The target is the UDP-N-acetylglucosamine transferase subunit ALG13 from Cacopsylla melanoneura, possibly a single domain of it.

Target sequence: MKIERGATPLFACNLQPWYLKKKTHEIKDFKMALSQVLVTVGTTNFDDLIDKTQSDEVLQILKSKGCKKLIIQFGNGQIEPHVKHNSDDFTVDSYDYKSSLADDIKSSDLVISHAGAGTSLEVLEAGKLLVTVVNESLMDNHQLELAKKFYEQGYSLYCVPNDLPVTLKSLTPTKIKQLKPFPPSSTYKFNDYLENVLGFSQIK

Starting antibody Fv: VH: EVQLQQSGAELVRAGSSVKMSCKASGYTFTDYYMNWVKQRPGQGLEWIGYIRPDNDITKYNEKFKGKTTLTVDKSSSTAYMQLRSLTSEDSAVYFCARRPITTTVPGLDYWGQGTTLTVSS VL: DIQMTQTTSSLSASLGDRVTISCRASQDIKDVLNWYQQKPDGTVSLLIYYADELHSGVPSRFSGSGSGTDYSLTISNLEQEDIATYFCQQHYYGPLTFGGGTKLEIK

Predicted complex (target, then binder):
């Protein structure tokens, strides 16, 4: 497993020399709030992400991006979210599992996810902003390969838990506009895409 | 009114199994984890595990894995705990207690009255 | 596992007294600390969650405080009905663990 670190999010901030092409009128009119944020780890144990998400640092960054509601789906881990920061202006809800994430994905402006193939595709197919977080403790890091590929194709950002604050800070309106929409409705194409990237024949 | 009504006291022989129940009423059974807690006489409390009634997902304290099986019957709003290979160390009062699934309240907010288990050698 | 310690196993006090029960965690539990009351008949009730949040229906003479590893339950103006054993419990990191309990008696 290779984890790189830099002045910006390790895997999310390979800046291109395109800053000479500023579009100032787009910046002036841009108003975007990430009013609802979903954190999800699927069925995995990812205590580091759960713990980082509920840190004061991350909560303050989300609030500064206009977040009013944070939903934490914490899966099979030992840390349950117990954030004592609910107010009229900001709430945190949590659960281990639901039968489907679809409603929570649909209602969210940002999804912060473990780098599971199924969850990543579901978020991108729903047209939602995705930040994937790689679990450094995994022995076989297919999650990193997928996260890198989506980043290289311009669909999403990725990081490790310790770089989540920097990665979230980088989500300016300008950066969000630079992300490419995921290709529409192609379940067959998604299966072929995943097999080519990951070498899996049965991707969920 | 929320109620968790547990089955009656049990006297069983060492080596056998027992299954006790916890019947819930006064709330939506599938909105709450059902937890189980052990208390030996004059001793503290030990968390055994939980089950989610909506999807049957369980989580056990490692100390009780292999000893305990948690199940539910949604149609009767009843949770069950089976203990097997009983020894004298299993003699205790066993509580069921609920906790909300989708809230930030981390406490066990309602408890059953307890079921006393006595294991004879 | 996170060990929860209540060093005082038994405590005697007079009606009207202010009583403080201590609880210590073996590591930082990020204020995810609950208090339970077990009456002599065995009935268990939630008193406090998140270290200092009073559960619905609990008299205001009960309060919780503390942070990190050190927590306290305070009962002001002790009443006869407060005869019970009091347990702290953490839910920051699984498994859930309880303190050994503090039995409160009225002189």

The site centres on the loop residues F74 to K84, flanked by N86, the strand V92 to Y95, the loop residues D96 and Y97, and the helical D51 and Q54. Binder residues always carry VH or VL, unprefixed residues are the target's, and numbering is sequential along each chain. All structures and outcomes here are model predictions, not experimental results.

The starting design is the first lead, and each variant is built on and compared with the current lead. Initially, VH CDR-H2 sits over D96 and Y97, VL CDR-L3 runs along Q78 to E80, and VL CDR-L2 meets H82 and K84.

The predicted effect of VH R99->D on affinity is strongly detrimental. This CDR-H3 arginine forms a salt bridge with E80, and with aspartate the model cannot place the binder reliably. A negative charge near the glutamate probably turns attraction into repulsion.

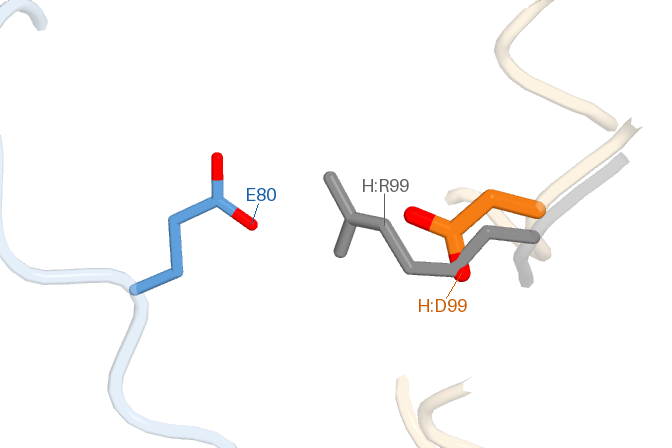
VH R99->D beside E80, with the old side chain in gray, the new one in orange and target residues in blue. Only one of the repeated predictions is pictured each time, with dashes for its possible hydrogen bonds; some don't hold up in repeat predictions, and the text doesn't count them.

With VL V32->L, Y93->L and G94->R, predicted binding holds about level. VL L32 still rests on H82, and VL L93 on Q78 and I79. VL R94 keeps the glycine's backbone hydrogen bond with Q78 and adds a salt bridge with E80 and a hydrogen bond to the G77 backbone. VH Y50 also reaches E80, but VH K59 lets go of G77 and VL Y50 loses its backbone bond to K84. Gains and losses may cancel, and the lead is unchanged.

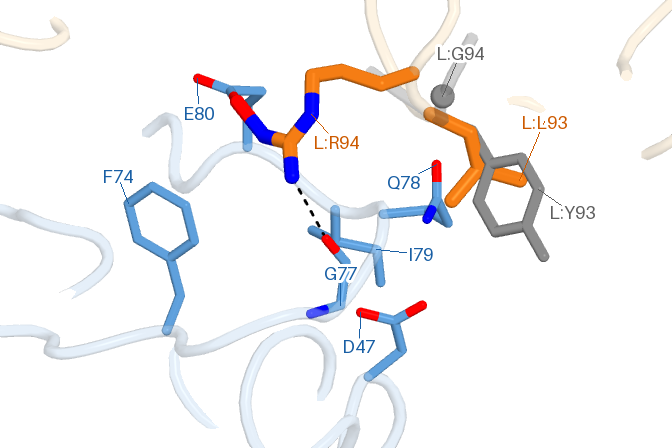
VL G94->R and Y93->L near G77, Q78, I79 and E80.

After VH I57->F, VH I101->A and VL Y93->L, predicted affinity is far lower. In the lead, VH I57 lies against Y97, VH I101 grazes S94 to D96, and VL Y93 covers Q78 and I79. No dependable complex emerges. The VL leucine was tolerated in the previous variant, so suspicion falls on the VH substitutions, though neither is isolated.

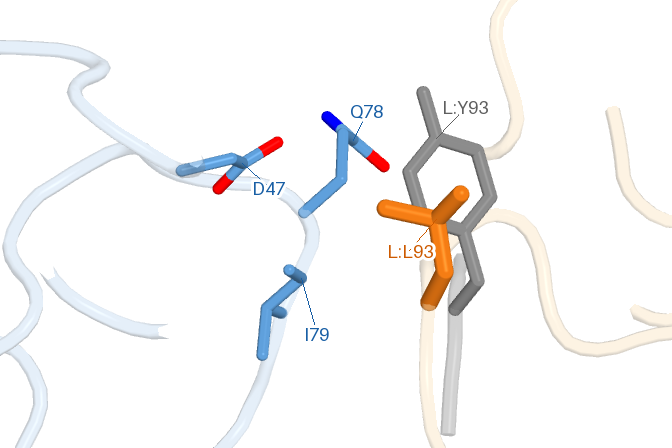
VL Y93->L near D47, Q78 and I79.

Taken together, VH R52->Y, K59->S and T102->D are predicted to be much worse. They remove the salt bridge from VH R52 to D96 and the lysine that reaches the G77 backbone, and put an acid at a position skimming S94 and Y95. The binding mode becomes uncertain. Trading positive for negative charge plausibly suits this acidic surface poorly.

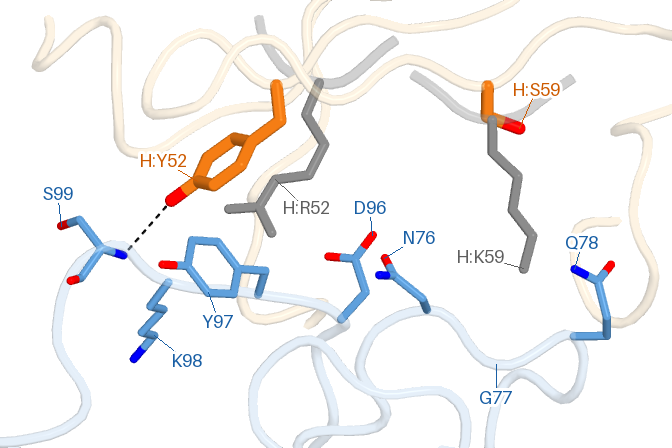
VH R52->Y and K59->S near G77, D96 and Y97.

The binder bearing VH I57->Y is expected to engage the target about as tightly as the current lead. The tyrosine gives up isoleucine's packing on Y97, leans on D96 instead and hydrogen bonds to N76. This looks like an even exchange, and it is not kept.

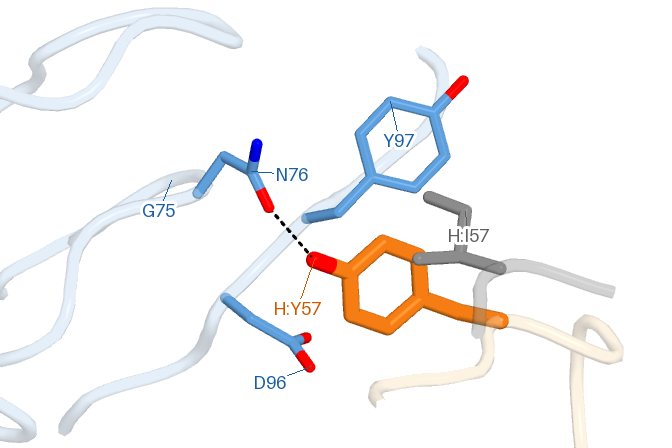
VH I57->Y among N76, D96 and Y97.

As for VH R99->D, VH I101->R and VL Y93->I, the binder ends up with much weaker predicted binding. The E80 salt bridge is removed again, alongside changes facing S94 to D96 and Q78 to I79, and no trustworthy arrangement is found. VH D99 was damaging alone and could account for the result; the other substitutions do not rescue it.

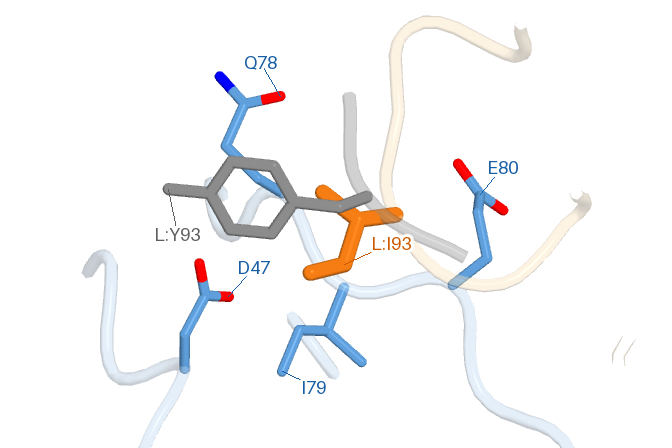
VL Y93->I near Q78, I79 and E80.

VL Y50->W is expected to have little effect on affinity. Like tyrosine, this CDR-L2 tryptophan lies across H82 and K84. It adds packing on V83 but loses the backbone hydrogen bond to K84, while VH K59 pairs with E80 and VH T104 meets N86. The larger ring appears to fit without a net benefit, so tyrosine stays.

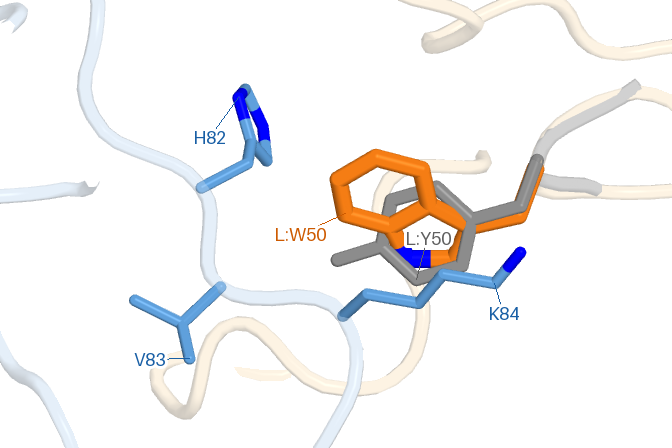
VL Y50->W beside H82, V83 and K84, with the old binder laid onto the new pose.

With VH I57->Y, VH T104->S and VL Y93->L, predicted binding worsens. VH Y57 bonds to N76 and packs against D96 and Y97, and VL L93 keeps Q78 and I79. VH S104 loses threonine's light touch on H82, N86 and V92. Elsewhere, VL Y92 slips off I79 and VL Y50 loses its backbone bond to K84. The serine is the only substitution not already seen in a neutral variant, but the combination could also be responsible.

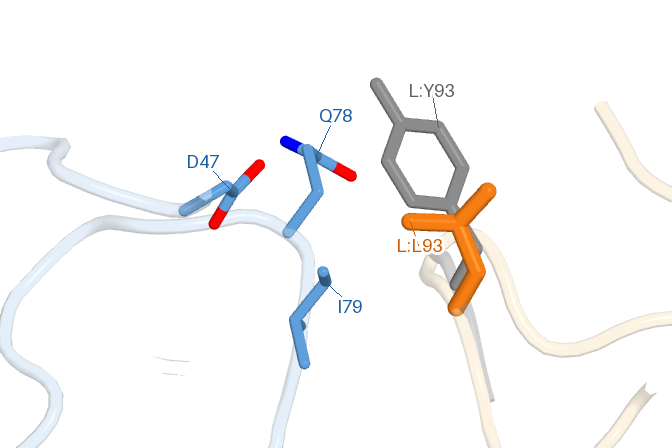
VL Y93->L beside Q78 and I79.

After VH T104->L, computed affinity is lower. Leucine packs on V83, where threonine only brushed the neighbouring residues, and VL Y50 also gains contact with V83. These added contacts do not explain the decline. A hydrophobic side chain may be a poor match near the polar N86 and D93.

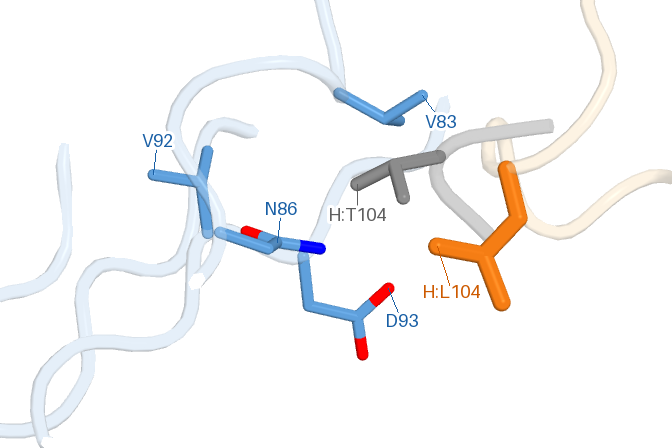
VH T104->L near V83, N86, V92 and D93.

In a word, VH T104->Q is predicted to be neutral. Glutamine settles against N86, and VL Y50 gains a hydrogen bond to the V83 backbone. Set beside leucine, this suggests that the position accepts a longer side chain if it is polar. The lead keeps threonine.

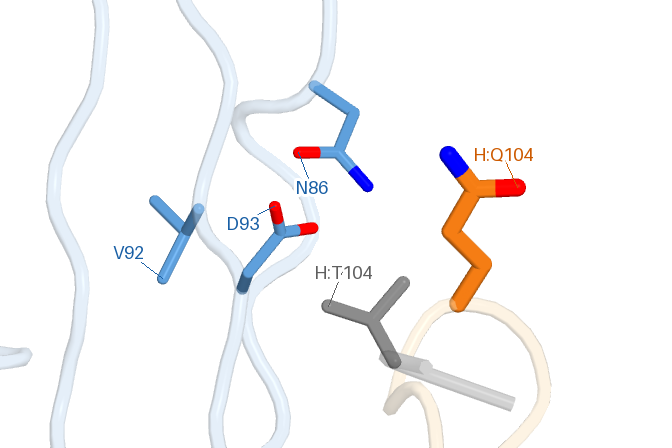
VH T104->Q near N86, V92 and D93.

The binder bearing VH R52->K, VH I101->N and VL D52->Q is predicted to engage the target less tightly than the current lead. Lysine keeps the charge facing D96 but lacks arginine's broad hydrogen-bonding group. Asparagine makes the edge near Y95 polar, and glutamine removes the charge that pairs with K84. The complex is too uncertain to show which matters most.

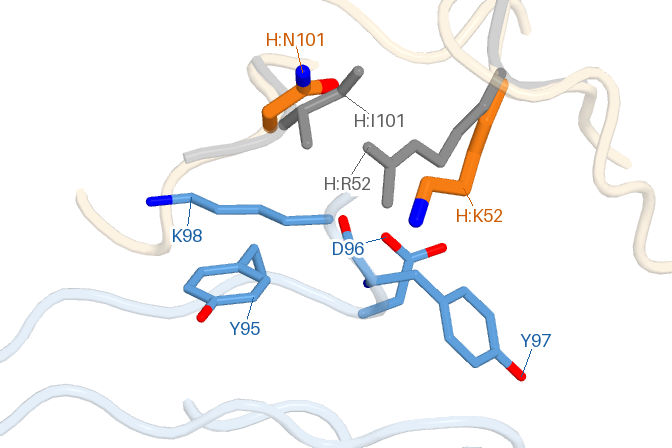
VH R52->K and I101->N near Y95, D96 and Y97, with the variant laid onto the earlier design's pose.

As for VH T104->F, VL D52->W and VL H91->T, modelled binding ends up far worse. Bulky rings replace a small residue near N86 and the salt-bridge partner of K84, while threonine replaces the histidine that bonds to and packs on E80. The model settles on no clear placement, perhaps because several polar contacts are disturbed at once.

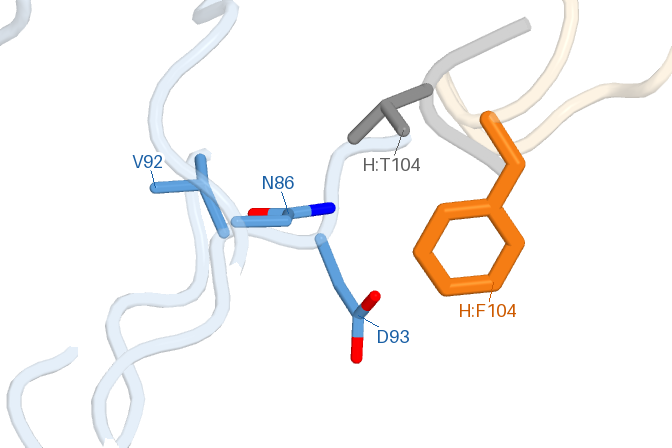
VH T104->F near N86, V92 and D93, with the variant laid onto the earlier design's pose.

The predicted effect of VH D31->Y, VL Y93->L and VL G94->R on affinity is beneficial, and this variant becomes the current lead. VL L93 preserves the packing on Q78 and I79. VL R94 again adds the E80 salt bridge and takes over the G77 backbone from VH K59, while VH Y50 bonds to E80 and VH I57 gains D96.

The same VL pair was neutral when accompanied by VL V32->L. This time VL V32 is retained and VL Y50 keeps its backbone bond to K84. Neither residue at VH 31, in CDR-H1, makes lasting contact, though removing an acid might help indirectly. No single substitution can take the credit.

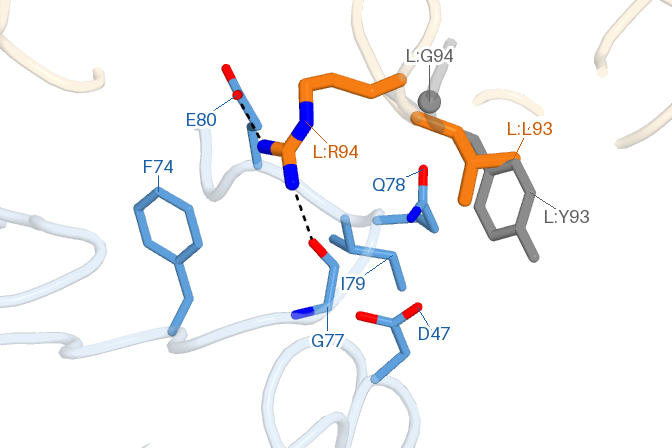
VL G94->R and Y93->L along G77, Q78, I79 and E80.

With VL Y50->N, Y92->V and R94->E, predicted binding worsens sharply. The variant strips away the ring covering H82 to K84 and the ring that bonds to D51 and packs on I79. It also reverses the charge facing E80. No credible complex results, which is consistent with both lost packing and repulsion.

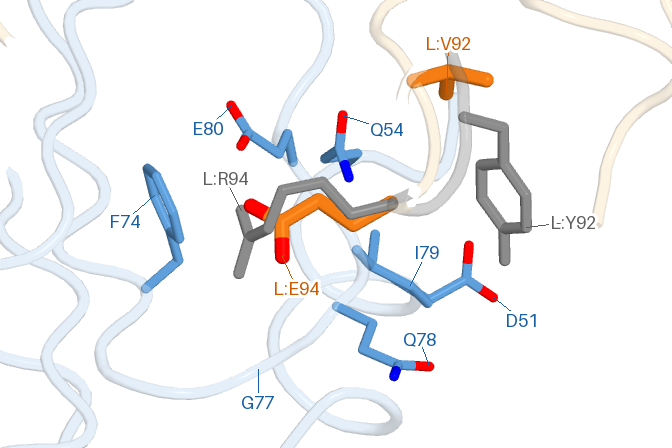
VL R94->E and Y92->V near D51, I79 and E80.

After VH R99->K, predicted affinity is higher, and lysine is carried into the lead. Arginine's salt bridge with E80 gives way to a hydrogen bond and packing with H82. Since VL R94 now pairs with E80, a second arginine there may be dispensable. Lysine keeps the positive charge that aspartate reversed while serving another part of the loop.

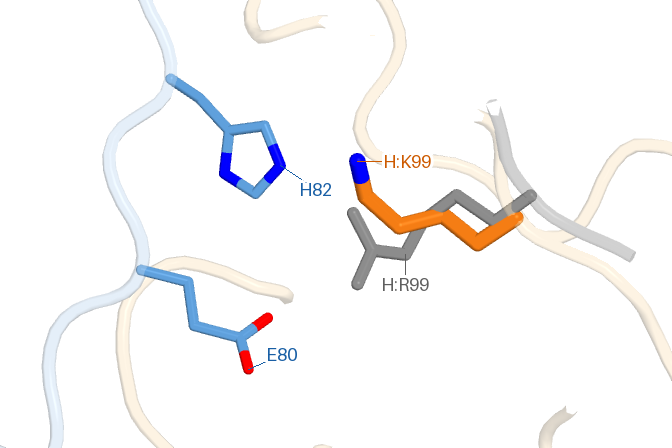
VH R99->K beside E80 and H82.

Taken together, VH N55->H, VL K30->S and VL Y92->H are predicted to be worse. VL S30 loses the salt bridge that lysine makes with D51 in the lead. VL H92 loses tyrosine's hold on D51 and I79 and makes only a backbone bond with E80. VH H55 drifts clear of D96 and Y97, and the salt bridge from VH R52 to D96 also goes. Releasing both acidic flanks probably explains the decline.

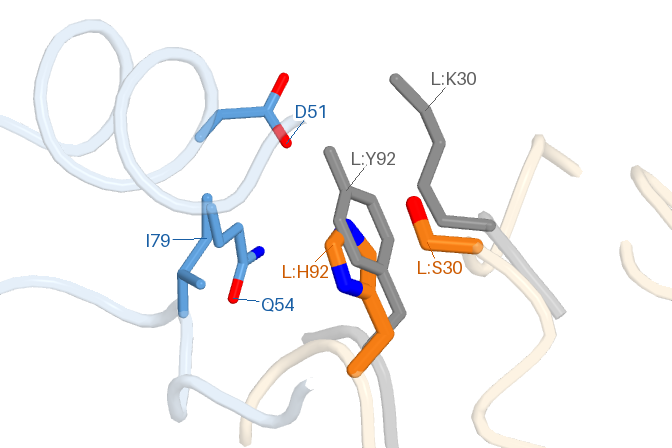
VL Y92->H and K30->S near D51, Q54 and I79.

The best design overall carries VH D31->Y, VH R99->K, VL Y93->L and VL G94->R. It is predicted to bind far better than the start, with a confidently modelled interface.

Final sequences: VH: EVQLQQSGAELVRAGSSVKMSCKASGYTFTYYYMNWVKQRPGQGLEWIGYIRPDNDITKYNEKFKGKTTLTVDKSSSTAYMQLRSLTSEDSAVYFCARKPITTTVPGLDYWGQGTTLTVSS VL: DIQMTQTTSSLSASLGDRVTISCRASQDIKDVLNWYQQKPDGTVSLLIYYADELHSGVPSRFSGSGSGTDYSLTISNLEQEDIATYFCQQHYLRPLTFGGGTKLEIK

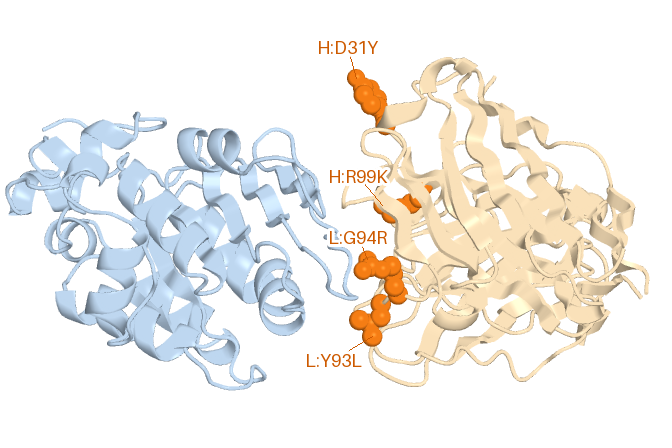
The final complex, with the target in pale blue, the binder in pale orange and side chains that differ from the start as orange spheres.

The predictions favor a binder that grips the G77 to K84 loop and matches the charges around it. E80 is met by arginine at VL 94, with hydrogen bonds from VH Y50 and VL H91. H82 is best served by lysine at VH 99, supported by VL V32 and VH P106. An aromatic ring at VL 50 covers H82 to K84, and the acid at VL 52 pairs with K84. Leucine at VL 93 suffices for Q78 and I79.

On the flanks, the predictions favor keeping VL K30 and VL Y92 at D51, VH R52 at D96, and isoleucine or tyrosine at VH 57. VH T103 lies against V83 and V92, and the adjacent VH 104 does best as threonine or glutamine. They disfavor acids facing E80, large hydrophobic residues at VH 104, and combinations that remove the partners of D51, D96 or K84, although much of this evidence comes from substitutions made together.